Target, the Replication-associated protein ORF2/G2P domain-containing protein (possibly one domain of it): MIRTKKYYTGDYLELEIYNVSPRKKIIKRAERRHESSPAQKNLNSKRSQRYFVRLCNLNFKEGDFSIDLTYDDAHLPYNREQVLKDITNYVTRVRREMKKRSSEPVKYVYVISNHAGDDTGSKARPHIHMIFGNVDRDVIEDKWKAGFSNSDKLKFDEYGITGKALYMARQGKSKRCWGSSINLEKPDPIVSDKAITKSQMERIINDPSDGLYISKLVNKNNKTRYTFTDCLVEHDGRQLALFGQDEENGGNGSGFSLLIRMRKTENCRR

Starting binder, an 80-residue helical minibinder: MEEKEILIETMKYLEKKIKKFDDDEKENYLEWLKDAIKEFKKHDISKKEKKRIVRKLFFIYYFFGIPYKEELKEILERLR

The predicted pose of the binder on its target:
């Protein structure tokens, strides 16, 4: 059966379309399902990186900031625990100052790169990549006391802030390399086994650049209009190929999987 | 030497130094340095923008492990 997951991520929409084992119970009515955050707080897997990107696009908007933080010589951390403590203390100072200025709660994500401590082959100091919402730029710059900062306004394109989020995610290779404020909206998908037929999926696989067909198909089932951005086609055997390159029809599926990315059509009022 | 001239010289120095690094991010810093030099030559920069620029220059120094001159630190302290 063909399962779809629709992720409404702010001004964007992502659809995953894939085959599910016949033994799985059919989801006859579309329903929202909880999706777990990445285990061990690392961003090594494609699934974990997609979760992080969706979390970022859902929770941050124009007027929000990215900031990179580095340490000076006097404050170099000796382990990961010190980096996590420095982040906590920093965010506490930011939240305290922002409470004086705004009723909007501070939102953030962080990714730690170049693990603190003993890797003598490291080319760069440990540093922290963050995205903040509901902050003043001067506050996030001034409250980092352990060194220096590099802030920028978020730049949104047809993928949202996917480029920035993926860059950050690729830095997070170890356990507990990322985190977020607890007040973020979670990228839980709407899941259905009745939204896309086998023939519709095959049509998309055969021409994944047909944005008109894909947009028509998606917009039929959505109240808000979306414009096609792209469709990524993956073969399930690719994941099986990581474990057994020579198995063409093995595992729990030999079919394809799709990632369709879309954005709200400008002027949704039409 | 005026503060503006010290900052422009610092940006040119960093541009030369980071070209030699093998780092995925260096092109973003090179592009920013080129644009900042142009804007500094054309316009007076507010104290707030100058402070942000100086912080970013220090960030670049520490990110690439390049030693900075004390004149830049003095500029940073005056901007506090």
């Amino acid at each position: 059966m063909i399962r779809t997951k629709k992720y409404y991520t702010g001004d964007y929409l992502e659809l995953e379309i894939y085959n599910v084992s016949p033994r799985k119970k059919i989801i006859k009515r579309a329903e929202r399902r909880h999706e777990s955050s990445p285990a061990q707080k690392n961003l090594n897997s494609k699934r974990s990186q997609r979760y992080f990107v969706r979390l970022c696009n859902l929770n941050f908007k124009e007027g929000d900031f990215s900031i990179d933080l580095t340490y000076d010589d006097a404050h170099l951390p000796y382990n990961r625990e010190q980096v996590l403590k420095d982040i906590t203390n920093y965010v506490t100072r930011v939240r305290r100052e922002m409470k004086k200025r705004s009723s909007e709660p501070v939102k953030y994500v962080y990714v730690i790169s170049n693990h603190a401590g003993d890797d003598t082959g490291s080319k760069a100091r440990p540093h922290i990549h963050m995205i903040f919402g509901n902050v003043d730029r001067d506050v996030i710059e001034d409250k980092w006391k352990a060194g220096f900062s590099n802030s920028d306004k978020l730049k949104f394109d047809e993928y949202g802030i996917t480029g920035k989020a993926l860059y950050m995610a690729r830095q997070g290779k170890s356990k507990r390399c990322w985190g977020s404020s607890i007040n973020l909206e979670k990228p839980d998908p709407i899941v259905s086994d009745k939204a896309i037929t086998k023939s519709q999926m095959e049509r998309i696989i055969n021409d994944p650049s047909d944005g008109l067909y894909i947009s028509k198909l998606v917009n039929k089932n959505n109240k808000t209009r979306y414009t096609f951005t792209d469709c990524l086609v993956e073969h399930d055997g690719r994941q099986l190929a990581l474990f057994g390159q020579d198995e063409e029809n093995g595992g729990n599926g030999s079919g394809f999987s799709l990632l369709i990315r879309m954005r709200k059509t400008e002027n949704c009022r039409r | 030497m005026e503060e503006k001239e010290i900052l422009i010289e610092t940006m040119k120095y960093l541009e030369k130094k980071i070209k030699k690094f093998d780092d995925d991010e260096k092109e973003n810093y090179l592009e920013w340095l080129k644009d900042a030099i142009k804007e500094f030559k054309k316009h007076d920069i507010s104290k707030k923008e100058k402070k942000r620029i100086v912080r970013k220059l220090f960030f670049i120094y520490y990110f690439f492990g390049i030693p900075y001159k004390e004149e830049l630190k003095e500029i940073l302290e005056r901007l506090r």

The site was a stretch of target strands carrying D68, T70, H127, F148 and N150, flanked by helices carrying E141, D142 and Y167. The binder's helix 3 lay across it, presenting the aromatic F58, F59, Y62 and F63 and the basic R52, R55 and K56. All structures here were computer models, and every effect on binding was predicted from them, not measured.

The first candidate combined I18L and R55N. Binder I18, in helix 1, had no lasting target contact, while R55 formed salt bridges with target E141 and D142. Introducing the pair raised the predicted affinity. N55 hydrogen bonded to target S149, including its backbone, and binder K51 took over the bridge to D142. That exchange may have helped, though L18 could also have acted through the fold. Both mutations went into the working design.

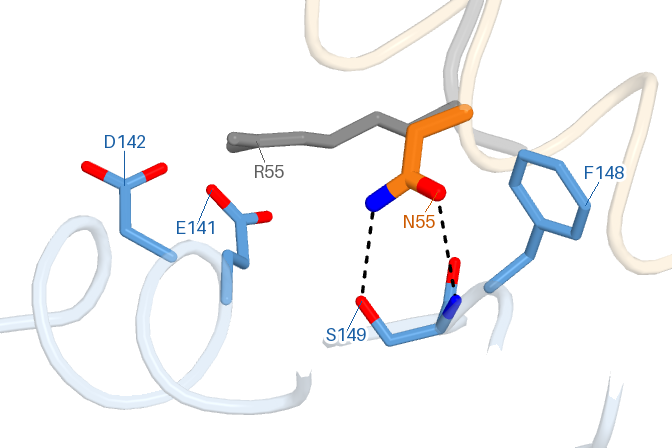
R55N near target E141, D142, F148 and S149, with the old side chain gray, the new one orange and target residues blue. Dashes in these pictures mark polar contacts in a single prediction; the description keeps to bonds found in a majority of the models.

Next came E25N, K51L and F58R. Binder E25, in helix 2, hydrogen bonded to target Y167, K51 paired with target D142, and F58 rested on target F148. For this variant, predicted binding deteriorated sharply. It had no reliable docking position, possibly because two charged side chains and a hydrophobic contact were replaced at once.

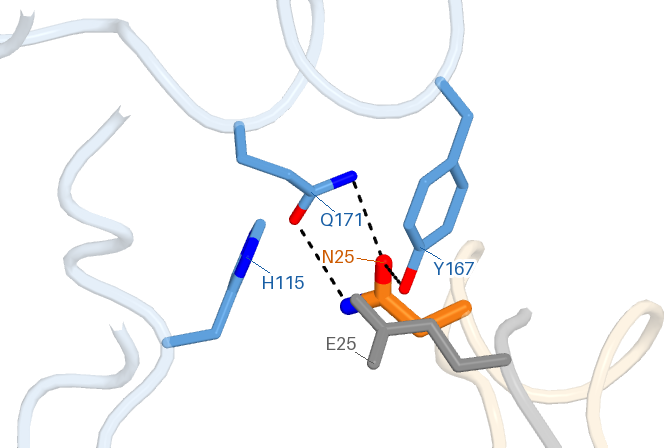
E25N beside target H115, Y167 and Q171.

F59N and F63Y changed the center of the interface, where binder F59 covered target D68 to T70 and F148 to N150, and F63 leaned on target H127. The pair greatly weakened the computed affinity, and no trustworthy complex emerged. A small, polar asparagine probably could not cover the strands as the ring had, although Y63 may have contributed.

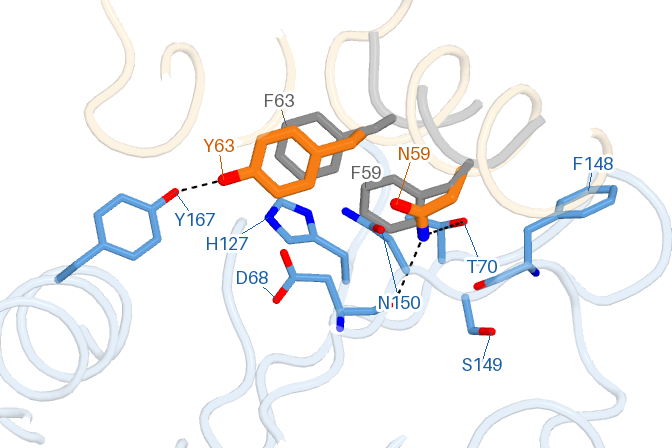
F59N and F63Y among target D68, T70, H127, F148 and N150.

Another candidate paired N55D with F59W, altering the binder's hydrogen bonding partner for target S149 and the ring over the strands. For this variant, the modelled affinity declined. D55 only grazed target F148 and S149, while W59 kept most of the old packing but lost target L69. Aspartate lacks the donor group of asparagine and may have been unwelcome near an acidic surface, or the larger ring may have fitted less well.

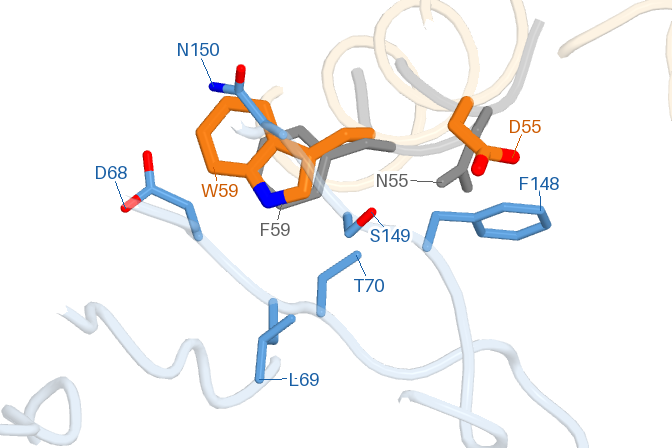
F59W and N55D with target D68 to T70 and F148 to N150.

F59L, F63V and L76K replaced the binder's central ring, its contact with target H127, and a helix 4 leucine lying against target F148. The prediction was that binding went far down. The binder moved, leaving L59 against only target D68, V63 without a stable partner and K76 just brushing F148. Lost hydrophobic coverage was a likely cause, but the blame could not be divided among the three.

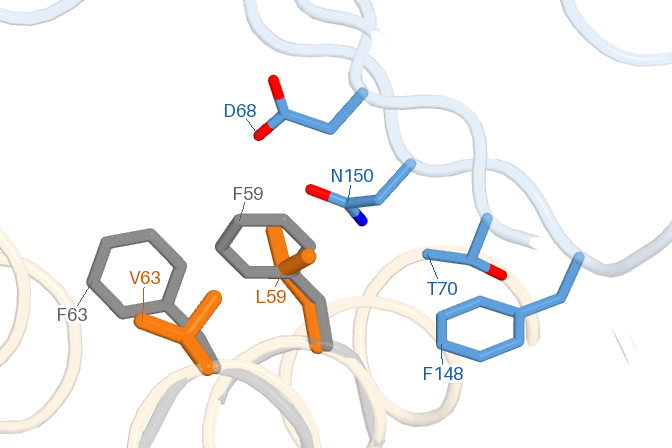
F59L and F63V near target D68, T70, F148 and N150, with the old binder superposed on the new pose.

Y62F and F63A followed. Binder Y62 lay against target D72, R125 and F148, with a backbone hydrogen bond to R125, and F63 met target H127. Introducing them lowered the expected affinity by a large margin. F62 kept the tyrosine's contacts, and A63 still touched H127 and added a backbone hydrogen bond to it. Elsewhere, binder Y29 gained a bond to target D68, but K51 and N55 lost theirs to target D142 and S149. Alanine may have been too small, though the local contacts did not explain so large a drop.

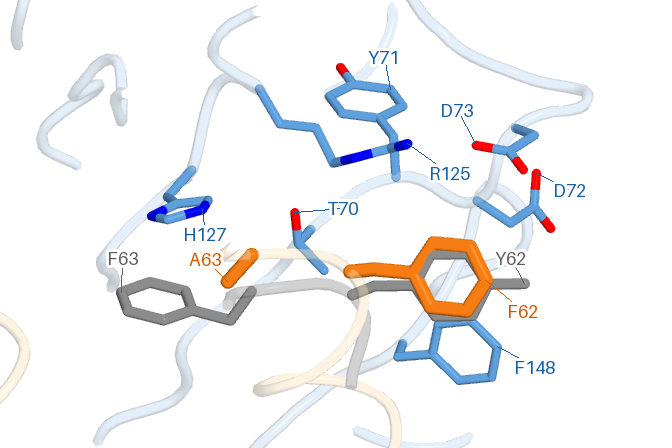
Y62F and F63A beside target T70, D72, R125, H127 and F148.

With F58Y and F59K, the binder's ring on target F148 gained a hydroxyl, and its ring across the strands became a lysine. Binding probably deteriorated a great deal, according to the model. In a shifted complex, Y58 hydrogen bonded to the backbone of target Y71, while K59 made a salt bridge to target D68 and a hydrogen bond to N150. Binder E25, N55 and K56 all lost hydrogen bonds. The new polar contacts apparently could not make up for a broad aromatic face.

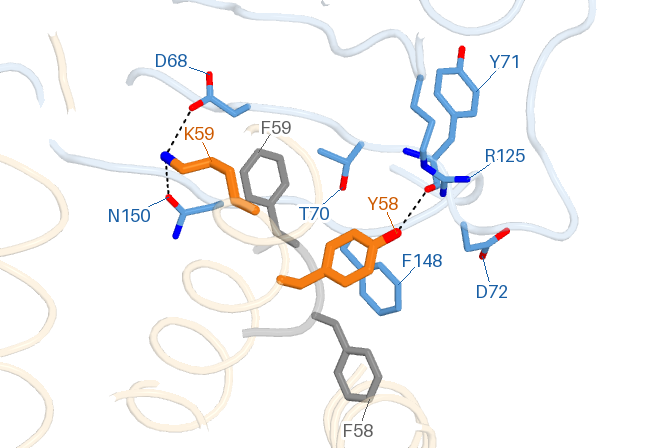
F59K and F58Y with target D68, T70, Y71, F148 and N150.

F59M and Y62R put flexible chains in place of the binder's central ring and the tyrosine beside target D72, R125 and F148. Together they severely weakened the predicted affinity, and the binder could not be placed with confidence. Methionine may have lacked the flat shape needed, and arginine may have been repelled by target R125.

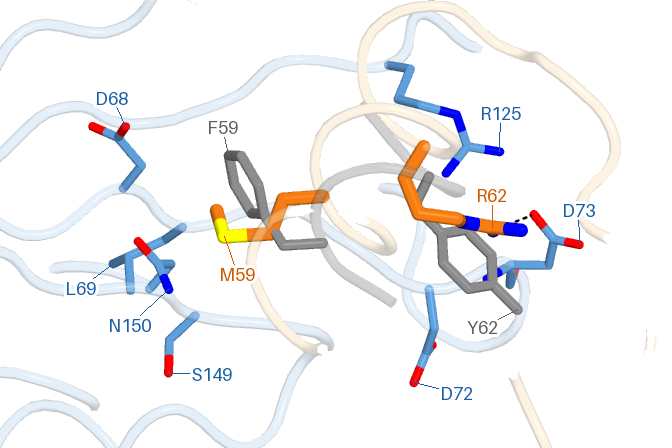
F59M and Y62R near target D68, L69, D72, R125 and N150.

The next candidate carried W32Q, F58L and F63V. Binder W32, in helix 2, had no consistent target contact, F58 sat on target F148, and F63 on target H127. For this variant, the computed affinity improved, and the binder settled into a different position. Q32 hydrogen bonded to target N150, L58 still met F148, and V63 nestled against target T70 and H127, its backbone bonded to that of target R125.

Binder E25 also gained hydrogen bonds to target S113, H127 and H129, while K51 and N55 lost their links to target D142 and S149. Trimming bulky rings plausibly let helix 2 engage more closely. F63V had also appeared in a much poorer candidate, so its company evidently mattered. All three mutations joined the working design.

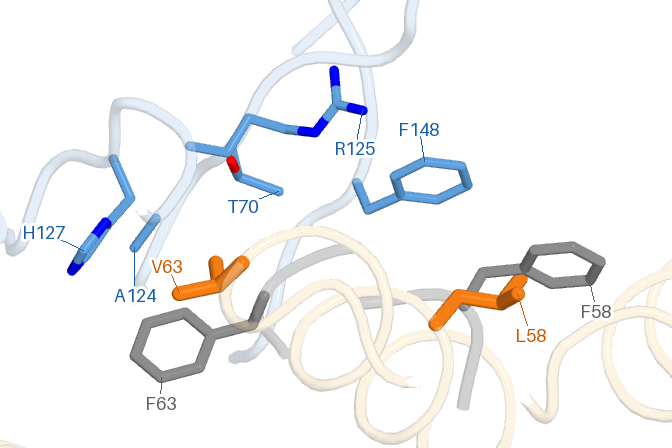
F63V and F58L with target T70, A124, R125, H127 and F148.

K16E, F21V and Y61K fell in the binder's helix 1, the following loop and helix 3, at positions with no persistent target contact. Here the call was that predicted binding went up. The new residues made no regular contact either, so the interface offered no explanation, though a change in the binder's own packing or charge pattern was possible. All three were carried forward.

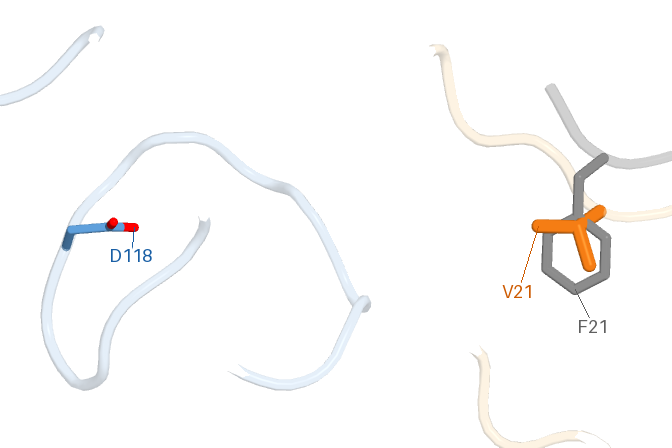
F21V with target D118.

E15V and D24E changed a binder helix 1 residue that did not engage the target and a loop residue that skimmed target Q171 and K173. Introducing them lowered the modelled affinity steeply, leaving no dependable bound arrangement. Such sparse contacts did not account for it. Valine is a poor helix former, and the aspartate may have helped to start helix 2.

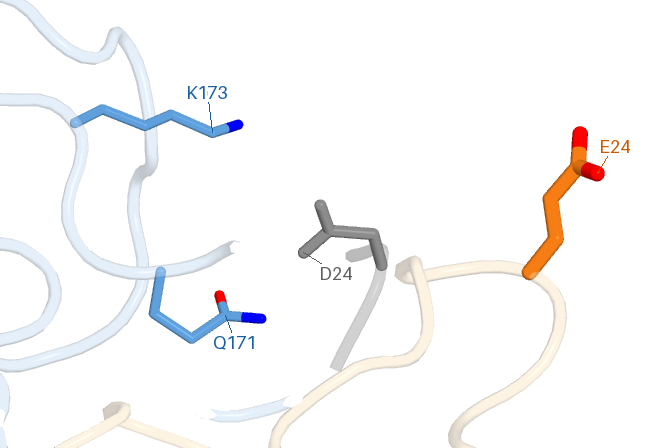
D24E near target Q171 and K173, with the variant overlaid on the earlier design's pose.

E15V then appeared with N28E and D44E. Binder N28, in helix 2, lay against target Y167 and hydrogen bonded to it, whereas E15 and the loop residue D44 had no steady partners on the target. For this variant, binding was expected to deteriorate badly, and no convincing complex formed. E28 may have brought negative charge too near target D68, but E15V, shared with the previous candidate, was also a suspect.

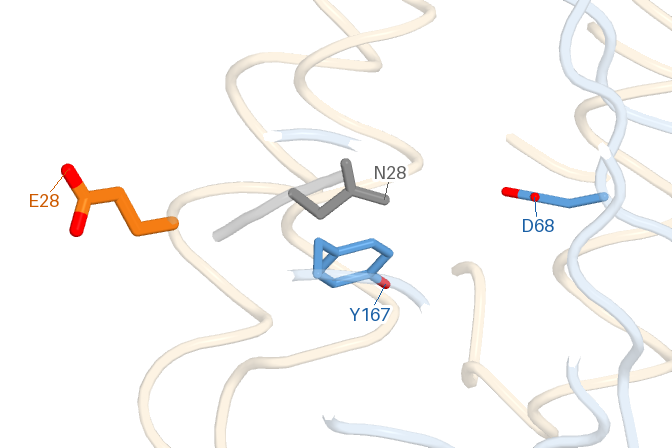
N28E near target D68 and Y167, with the variant placed in the earlier design's pose.

R52Y, F59Y and R80P came together. Binder R52 bridged to target E141 while lying close to the like-charged R137, F59 now covered target D68 to T70, H127 and N150, and the terminal R80 touched target F148. The set weakened the predicted affinity drastically, and the binder's placement became uncertain. Losing the salt bridge or burying a hydroxyl at position 59 could have been responsible, and the proline could not be cleared.

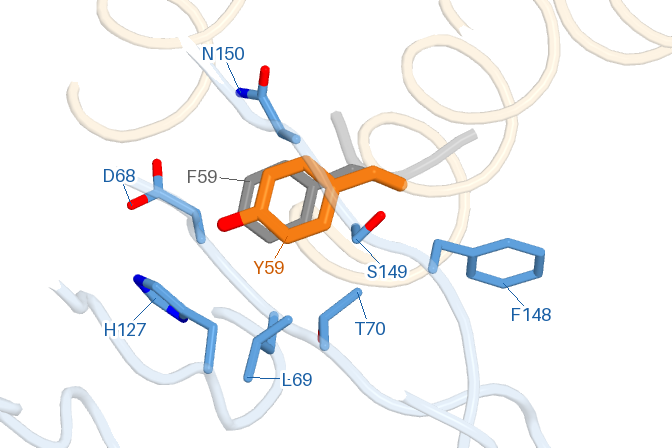
F59Y among target D68, T70, H127, F148 and N150, with the variant superposed on the earlier design's pose.

Y29F and Y62N altered two binder tyrosines. Y29, in helix 2, hydrogen bonded to target D68, and Y62 contacted target R125 and F148. For this variant, the computed affinity held roughly steady. F29 lost the hydrogen bond and made only glancing contacts, while N62 kept the backbone bond to R125 and the contact with F148. Neither the hydroxyl at 29 nor the ring at 62 seemed essential, and the working design stayed as it was.

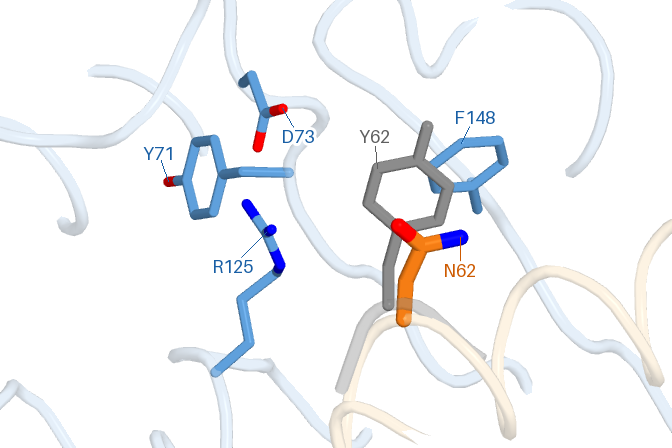
Y62N beside target Y71, D73, R125 and F148.

Y13F, V54A and E77L sat in binder helices 1, 3 and 4, where none of the old residues regularly met the target. The prediction was that binding stayed about flat. L77 reached target F148, while F13 and A54 stayed out of contact. More packing on an already covered ring may have added little, and these mutations were not kept.

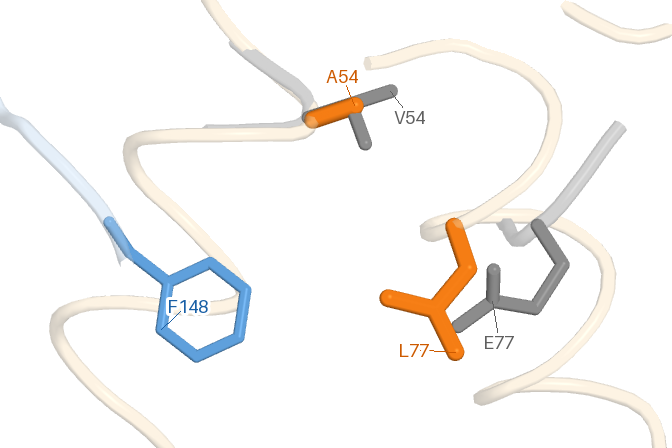
E77L and V54A with target F148.

The best design overall therefore carried K16E, I18L, F21V, W32Q, R55N, F58L, Y61K and F63V. Its interface was modelled with confidence, and it was predicted to bind far better than the start.

Final binder: MEEKEILIETMKYLEEKLKKVDDDEKENYLEQLKDAIKEFKKHDISKKEKKRIVNKLLFIKYVFGIPYKEELKEILERLR

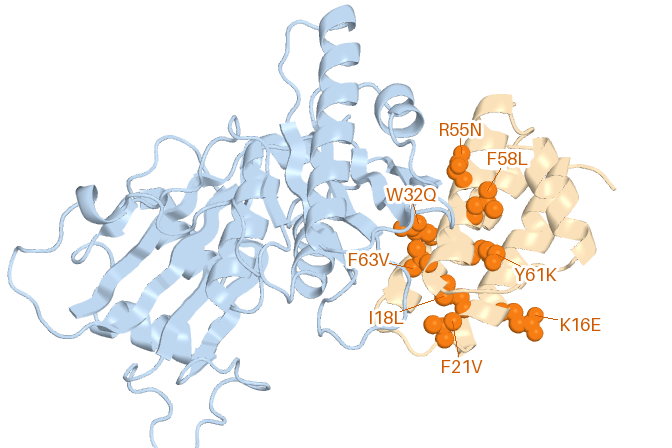
The whole final complex, with the target pale blue, the binder pale orange and side chains that differ from the start as orange spheres.

For this target, the predictions favored phenylalanine at binder position 59, spread over the strands around target T70 and N150. Every candidate that replaced it fared worse, the tryptophan one least so, although all carried other mutations. Around it they favored moderate hydrophobic side chains, L58 on target F148 and V63 on target T70 and H127, which arrived together with Q32. Position 62 bonded through the backbone and appeared less selective.

At the rim, the models preferred polar side chains on binder helix 2: E25 toward target S113, H127, H129 and Y167, N28 toward Y167, Q32 toward N150 and D35 toward K155. The binder's basic R52 and K56 stayed paired with target E141 and D152. The predictions argued against small, flexible or polar residues at 59 and, more tentatively, against alanine at 63, valine at 15 and new acids at 28 or 55.